# Side-chain replacements in a minibinder for an IclR family protein

The target was an IclR family transcriptional regulator domain-containing protein from Rhizorhabdus, possibly a single domain of it.

Target sequence: MSYLPTLKVSSLGSWLSTTLNSYGELDRLIQDIHSRTGETVGLVSQNDLFIQYVRFVSNADAPYSRLQELNMPPDEGTMRLMVDSSAGLAMLSRLRDREIDKIYRYSRHYNRDSDAVPDFEEFMREVRWARQVGYAFLPKKPTPELASIAIALDQRVHGIPLAVGVGGLVESISKRKNEILRVMREAIASFHSAQLLGQDDEAEIPYAQAS

Starting binder sequence: SILYYILKLFYYREKFERLRRELKRMWKRFDNEDVSEEEIQEYFDLNRELFRVFRIILRLIDILQ

A model of the two together, with the target as the first chain:
Amino acid sequence: MSYLPTLKVSSLGSWLSTTLNSYGELDRLIQDIHSRTGETVGLVSQNDLFIQYVRFVSNADAPYSRLQELNMPPDEGTMRLMVDSSAGLAMLSRLRDREIDKIYRYSRHYNRDSDAVPDFEEFMREVRWARQVGYAFLPKKPTPELASIAIALDQRVHGIPLAVGVGGLVESISKRKNEILRVMREAIASFHSAQLLGQDDEAEIPYAQAS
Amino acid sequence: SILYYILKLFYYREKFERLRRELKRMWKRFDNEDVSEEEIQEYFDLNRELFRVFRIILRLIDILQ
Repeated sequence: MSYLPTLKVSSLGSWLSTTLNSYGELDRLIQDIHSRTGETVGLVSQNDLFIQYVRFVSNADAPYSRLQELNMPPDEGTMRLMVDSSAGLAMLSRLRDREIDKIYRYSRHYNRDSDAVPDFEEFMREVRWARQVGYAFLPKKPTPELASIAIALDQRVHGIPLAVGVGGLVESISKRKNEILRVMREAIASFHSAQLLGQDDEAEIPYAQAS
Repeated sequence: SILYYILKLFYYREKFERLRRELKRMWKRFDNEDVSEEEIQEYFDLNRELFRVFRIILRLIDILQ
């Protein structure tokens, strides 16, 4: 029996090339933001009502830094609800209200024994703000000492929506919010331009106008 | 070697796509209001598995770079 390379060489080769290129460009994106802001930067993925922290770049120079004591960044692979995170809110802002409502309802069900999910009106105010301004900002979450800013990406990897987040101490993030947003927007624009220049016409990935 | 990791990447890619299709099918069914607690819990468990598989894929990509 032939192994994988014999039966699927062209398909595997194309998929592998696309995956490695996308991942490499995403790493450069978050490293660029990290080097220019000095803050922890994360790549976040979505599946319906959940997010997963995929990768972080941080200042891990000191083993006992303030951020490490606050569990920032969280462990890679940690699942959280979209409704309870800046990356989730940024990605939710791109959805129709009907889908947002569905995600909120099942998020309440998932956390029915917890106060972690905000009430619907507060949640929708955050979603509408993010929709209007193109980013989400959550001060004092997940703890009072932390804050984060997130922007949803237009590109997907294997159909999975992504966002970039910048997180750190609430005082630093809040004071530098506009500076951090400028860096994030510039880096994301460069990333987007690189994606367009590197794509074949046949391989162009449609972004989500139809859900 | 490198071939081993490429074969693992392909294996987990296929597993990821199967899980993703099942989760998509279940999520579409959740548009109906007659979803049982067991179905909802299964959906949550399958999401944990999908995220675990995705993390393995990303680690394999790191190894291959």

Every structure and outcome described here was computed, and none was measured.

## Step 1: F30V, R48A and F51M

The binder's Phe30 lay against target Tyr106, Arg48 hydrogen-bonded to target Tyr110, and Phe51 sat among target Phe50, Ile51, Gln52 and Met79. Predicted binding for the variant fell far below that of the starting design. No reliable complex emerged, so no single replacement could be blamed.

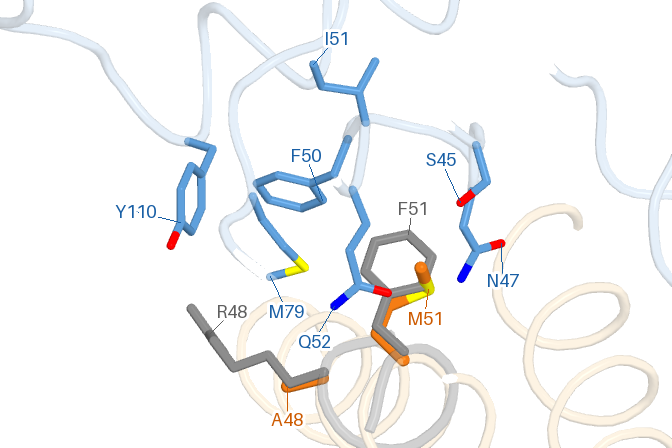
F51M and R48A near target Phe50, Gln52, Met79 and Tyr110, with old side chains gray, new ones orange and target residues blue. Each close-up shows one of several predicted models, with close polar atoms joined by dashes; the description keeps to bonds found in a majority of the models.

## Step 2: E37Y, F44L and I61V

Binder Glu37 hydrogen-bonded to target His109 and paired with Arg112. Binder Phe44 touched target Phe50, His109 and Tyr110, while Ile61 touched target Thr19 and Tyr23. These replacements seemed to leave predicted affinity much lower.

The binder shifted. Its Tyr37 met target Tyr110, Leu44 kept only target Phe50, and Val61 reached target Thr19 and Leu20. Losing a salt bridge and aromatic packing together probably loosened the fit.

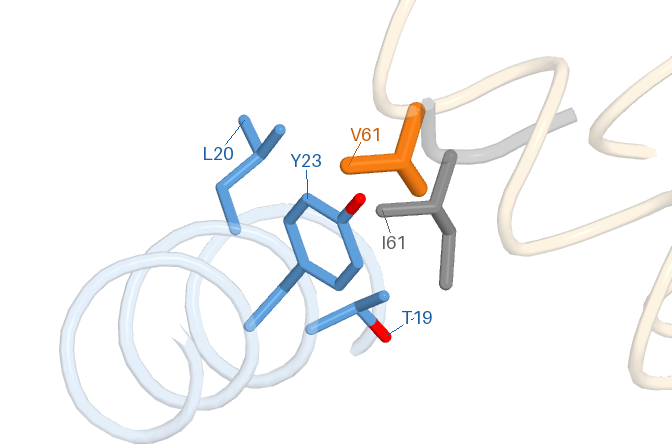
I61V with target Thr19, Leu20 and Tyr23.

## Step 3: F30V, F44M and D62K

Binder Phe30 and Phe44 rested on the target's aromatic patch around Tyr106 and Tyr110, and Asp62 formed a salt bridge with target Arg55. The model marked this combination as a likely major setback. Its placement was uncertain, although reduced aromatic packing and a lysine facing arginine were both plausible causes.

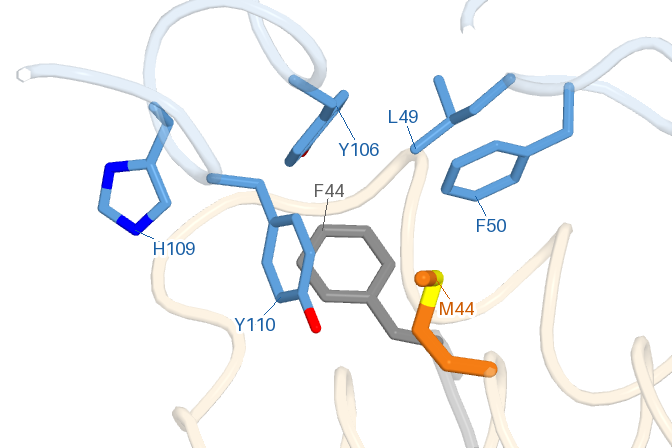
F44M with target Phe50, Tyr106, His109 and Tyr110.

## Step 4: F51V

Binder Phe51 contacted target Phe50, Ile51, Gln52 and Met79, and its backbone hydrogen-bonded to Gln52. Introduced into the starting design, F51V produced a large loss in predicted binding.

Valine touched target Gln52, Gly77 and Met79 but lacked the backbone bond, and binder Glu37 lost its salt bridge. Valine branches close to the backbone and suits helices poorly, which may have disturbed the approach to Gln52.

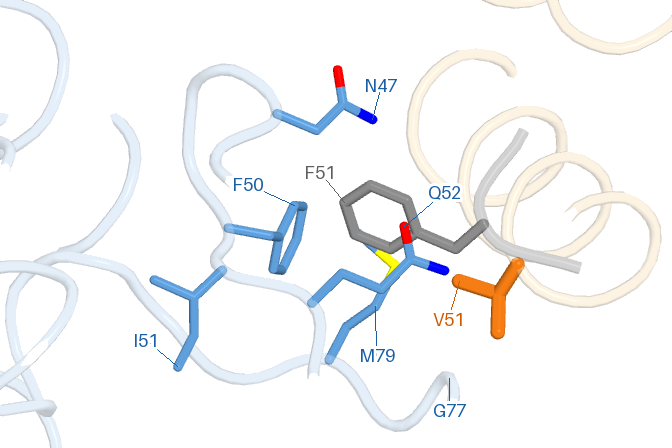
F51V with target Phe50, Ile51, Gln52, Gly77 and Met79.

## Step 5: F16P

Binder Phe16, in the first helix, leaned on Ile160 in a target loop. F16P was predicted to reduce affinity relative to the starting design.

Proline touched target His158 instead. Binder Arg20 lost its bond to the His158 backbone, bonded to target Asn47 and approached the like-charged target Arg156. Proline cannot donate a helical backbone hydrogen bond, so local distortion was a reasonable explanation.

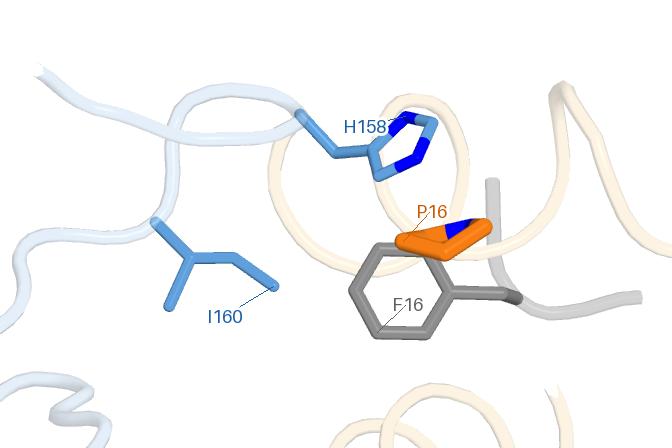
F16P with target His158 and Ile160.

## Step 6: D62P

Binder Asp62, near the end of the second helix, paired with target Arg55. With D62P, modelled binding got much worse. Proline made no consistent contact with the target, so the cost probably came from the missing salt bridge, strain in the helix, or both.

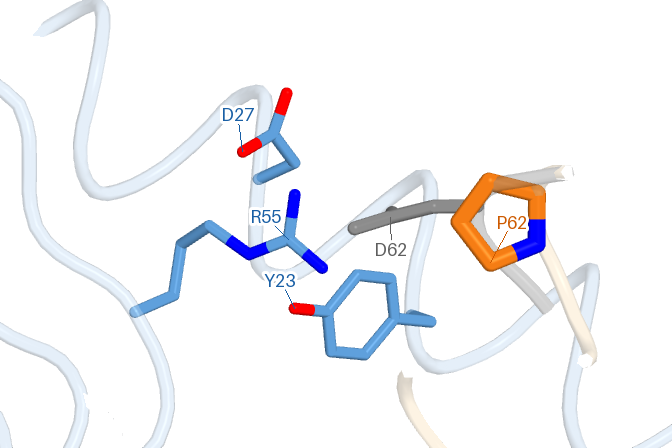
D62P with target Tyr23, Asp27 and Arg55.

## Step 7: F51W

The binder's Phe51 ring lay by the target strand carrying Phe50, Ile51 and Gln52. Binding was computed for the F51W variant, and the result was a large loss against the starting design, which remained the best design so far.

Tryptophan touched target Gln52 and Met79 and hydrogen-bonded to the Gly77 backbone. Like valine, it lacked the backbone bond to Gln52, perhaps because its bulk held the helix away.

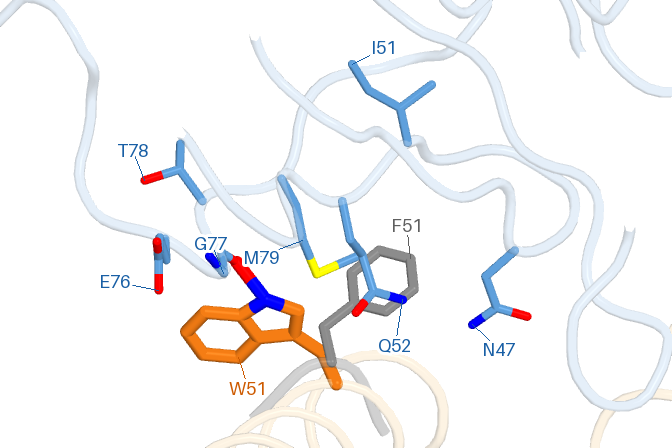
F51W with target Ile51, Gln52, Gly77 and Met79.

## Step 8: F54H

Binder Phe54, in the second helix, rested on target Val54. F54H appeared to leave predicted affinity higher, and the variant became the best design so far.

Histidine exchanged that nonpolar contact for a hydrogen bond to target Gln52. A polar ring probably suited the neighboring glutamine better than phenylalanine had.

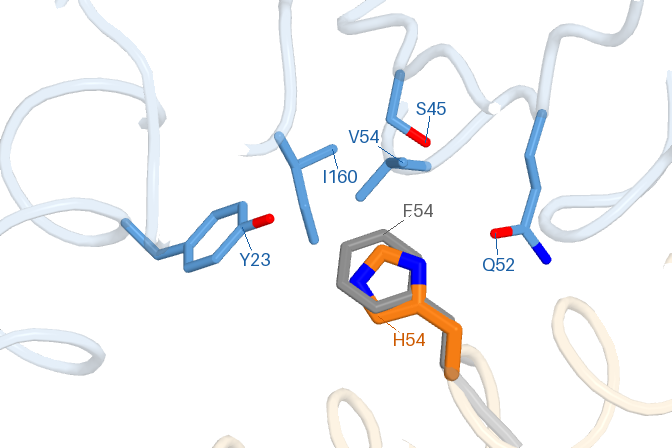
F54H with target Tyr23, Gln52 and Val54.

## Step 9: L58A

Binder Leu58 nestled against target Tyr23 and Val54. By prediction, L58A was likely a setback, and it was dropped. Alanine only grazed target Val54 and Arg55, suggesting that this hydrophobic spot needed a longer side chain.

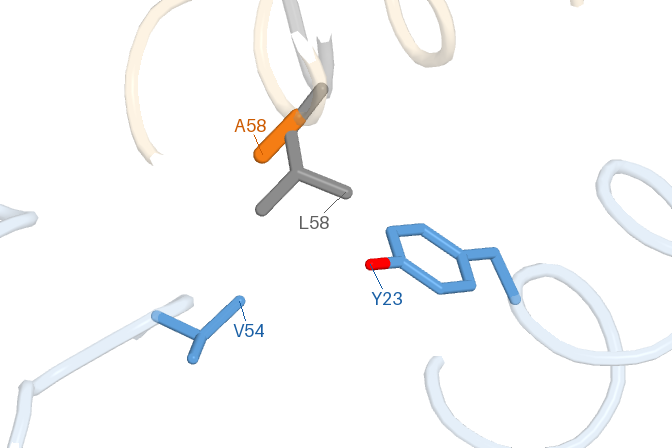
L58A with target Tyr23 and Val54.

## Step 10: F10L, R13H and R55I

Binder Phe10 touched target Lys8 and Leu12, and Arg13 touched target Leu12 and Trp15. The binder's Arg55 merely brushed target Gln52, Glu76 and Gly77. In the best design so far, these replacements produced no net change in predicted binding and were not kept.

Binder Leu10 and His13 retained the same partners, while Ile55 settled against target Glu76 and Gly77. These positions seemed tolerant, though opposing effects could have cancelled.

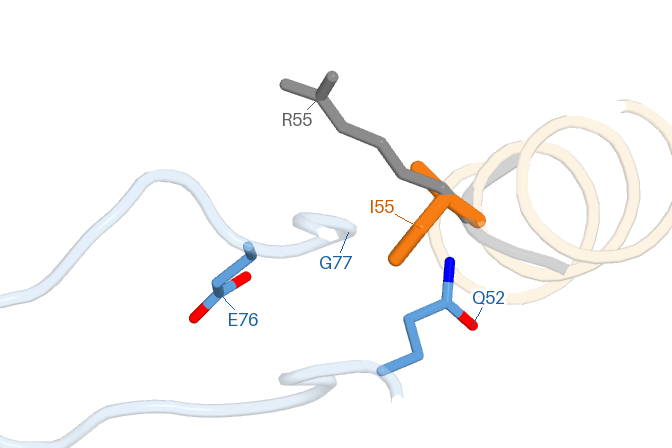
R55I with target Gln52, Glu76 and Gly77.

## Step 11: R13Y, R20Y and F51A

Binder Arg13 lay on target Leu12 and Trp15, Arg20 bonded to the target's His158 backbone, and Phe51 touched target Asn47, Phe50, Ile51, Gln52 and Met79. Compared with the best design so far, the trio was predicted to reduce affinity.

Binder Tyr13 touched target Trp15 and bonded to His158, Tyr20 lay on target Ile160, and Ala51 kept the backbone bond to target Gln52. Losing Arg20's hydrogen bond may have contributed.

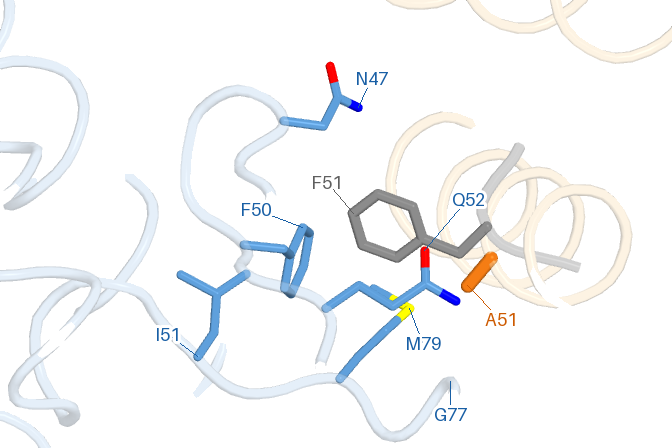
F51A with target Phe50, Ile51, Gln52 and Met79.

## Step 12: R48K

In the best design so far, binder Arg48 rested against target Met79. With R48K, predicted binding stayed about where it was, and the replacement was not adopted here. Lysine made the same contact, presumably because it also offered a long aliphatic stem.

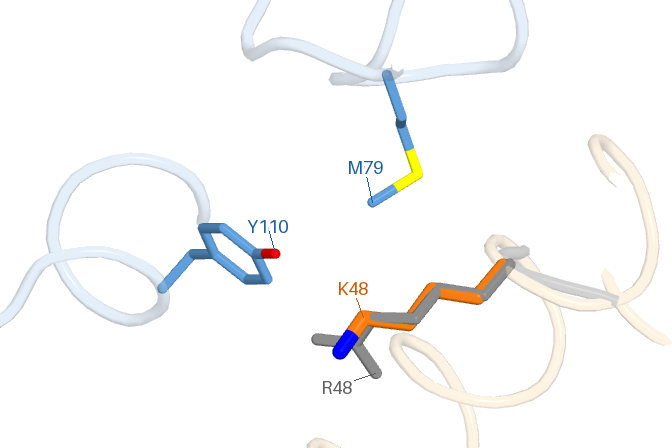
R48K with target Met79 and Tyr110.

## Step 13: F51A

Binder Phe51, with its broad contact around target Gln52, was now replaced alone. Computed binding for F51A was roughly at parity with the best design so far, which kept its phenylalanine.

Alanine retained contact with target Met79 and the backbone bond to Gln52. That bond, absent with valine and tryptophan, may have mattered more than the ring, although those variants also lacked binder His54. The result pointed to R13Y, R20Y or their combination with F51A as the source of the loss in step 11.

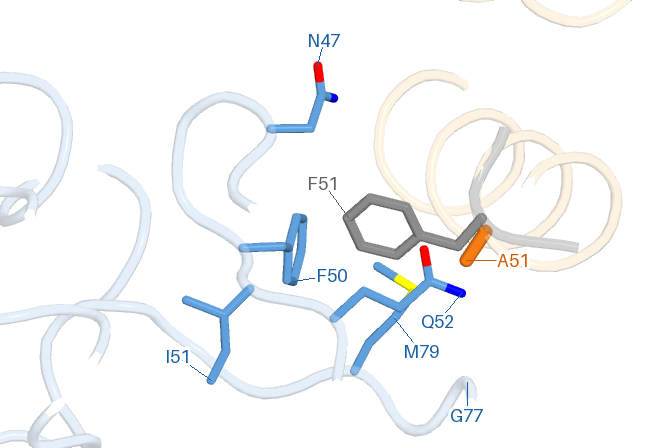
F51A with target Asn47, Phe50, Gln52 and Met79.

## Step 14: D31Y, I40Q and R48V

Binder Asp31 paired with target Lys102, Ile40 lay against target Tyr106 and His109, and Arg48 touched target Met79. Together the replacements seemed to leave modelled affinity far lower. No dependable arrangement was found. Removing a salt bridge and putting a polar group against aromatic rings could each have hurt.

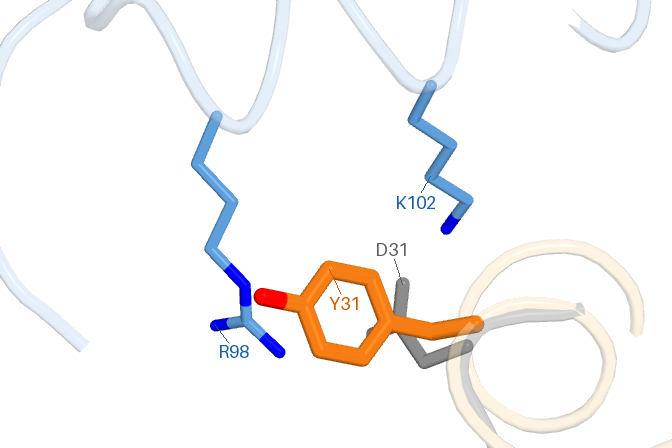
D31Y with target Arg98 and Lys102, the variant overlaid on the earlier design's pose.

## Step 15: F30L, R48K and R55A

Binder Phe30 met target Tyr106 through both its ring and a backbone hydrogen bond. Binder Arg48 touched target Met79, and the binder's Arg55 skimmed target Gln52, Glu76 and Gly77. The prediction made this set a likely improvement, and all three entered the best design so far.

Binder Leu30 and Lys48 preserved the old contacts, while Ala55 lightly touched target Gln52 and Pro74. Binder Trp27 gained a hydrogen bond to target Asp48, and binder Asn47 and Phe51 reached target Met79 and Gly77, respectively. Smaller side chains may have allowed closer seating. R48K alone had been neutral, but the individual contributions remained unresolved.

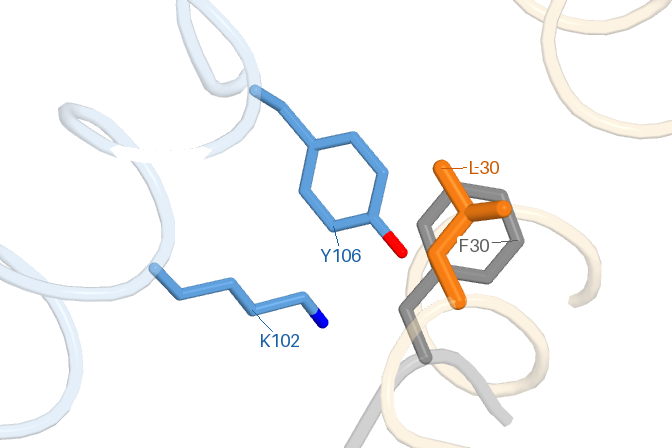
F30L with target Lys102 and Tyr106.

## Step 16: F10V, L30Y and L50T

Binder Phe10 contacted target Leu12, Trp15 and Leu16, Leu30 lay on target Tyr106, and Leu50 touched target Asn47. Introduced into the best design so far, the replacements produced a large predicted loss of binding and were discarded. The complex could not be modelled with confidence, leaving the cause open.

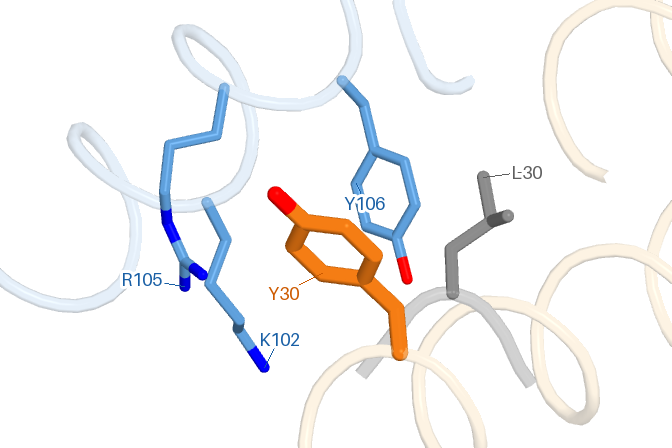
L30Y with target Lys102, Arg105 and Tyr106.

## The resulting design

The best design overall came from step 15 and carried F30L, R48K, F54H and R55A. Its interface was confidently modelled, and its predicted binding was far better than at the start.

Final binder sequence: SILYYILKLFYYREKFERLRRELKRMWKRLDNEDVSEEEIQEYFDLNKELFRVHAIILRLIDILQ

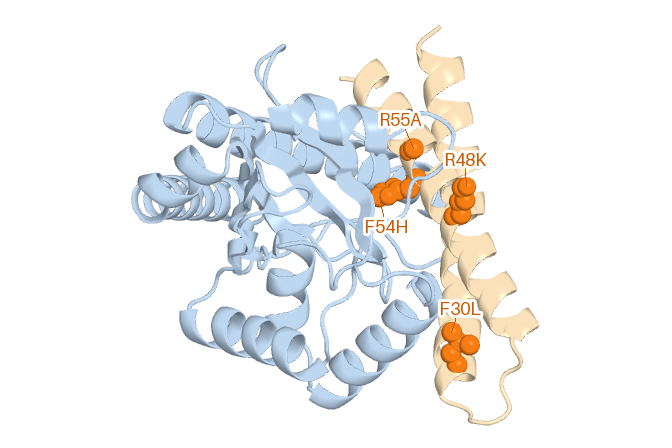
The whole final complex, with the target pale blue, the binder pale orange and side chains that differ from the start as orange spheres.

## What this target wants

The predictions favored a polar ring at binder position 54, bonding to target Gln52, and a substantial hydrophobic side chain at 58, against target Tyr23 and Val54. Position 51 accepted phenylalanine or alanine, both of which kept the backbone bond to Gln52. Position 48 accepted arginine or lysine, and the best combination had leucine at 30 and alanine at 55.

Binder Trp27, never replaced, made extensive contacts around target Asp48, Lys102 and Tyr106. Evidence mostly from combined replacements also favored keeping hydrophobic binder residues at 40 and 44 on the target's aromatic patch, binder Arg20 by the target's His158 backbone, and acidic residues at binder 31, 37 and 62 opposite target Lys102, Arg112 and Arg55.

The predictions disfavored proline at binder 16 or 62, valine or tryptophan at 51, alanine at 58, and removing several established contacts at once.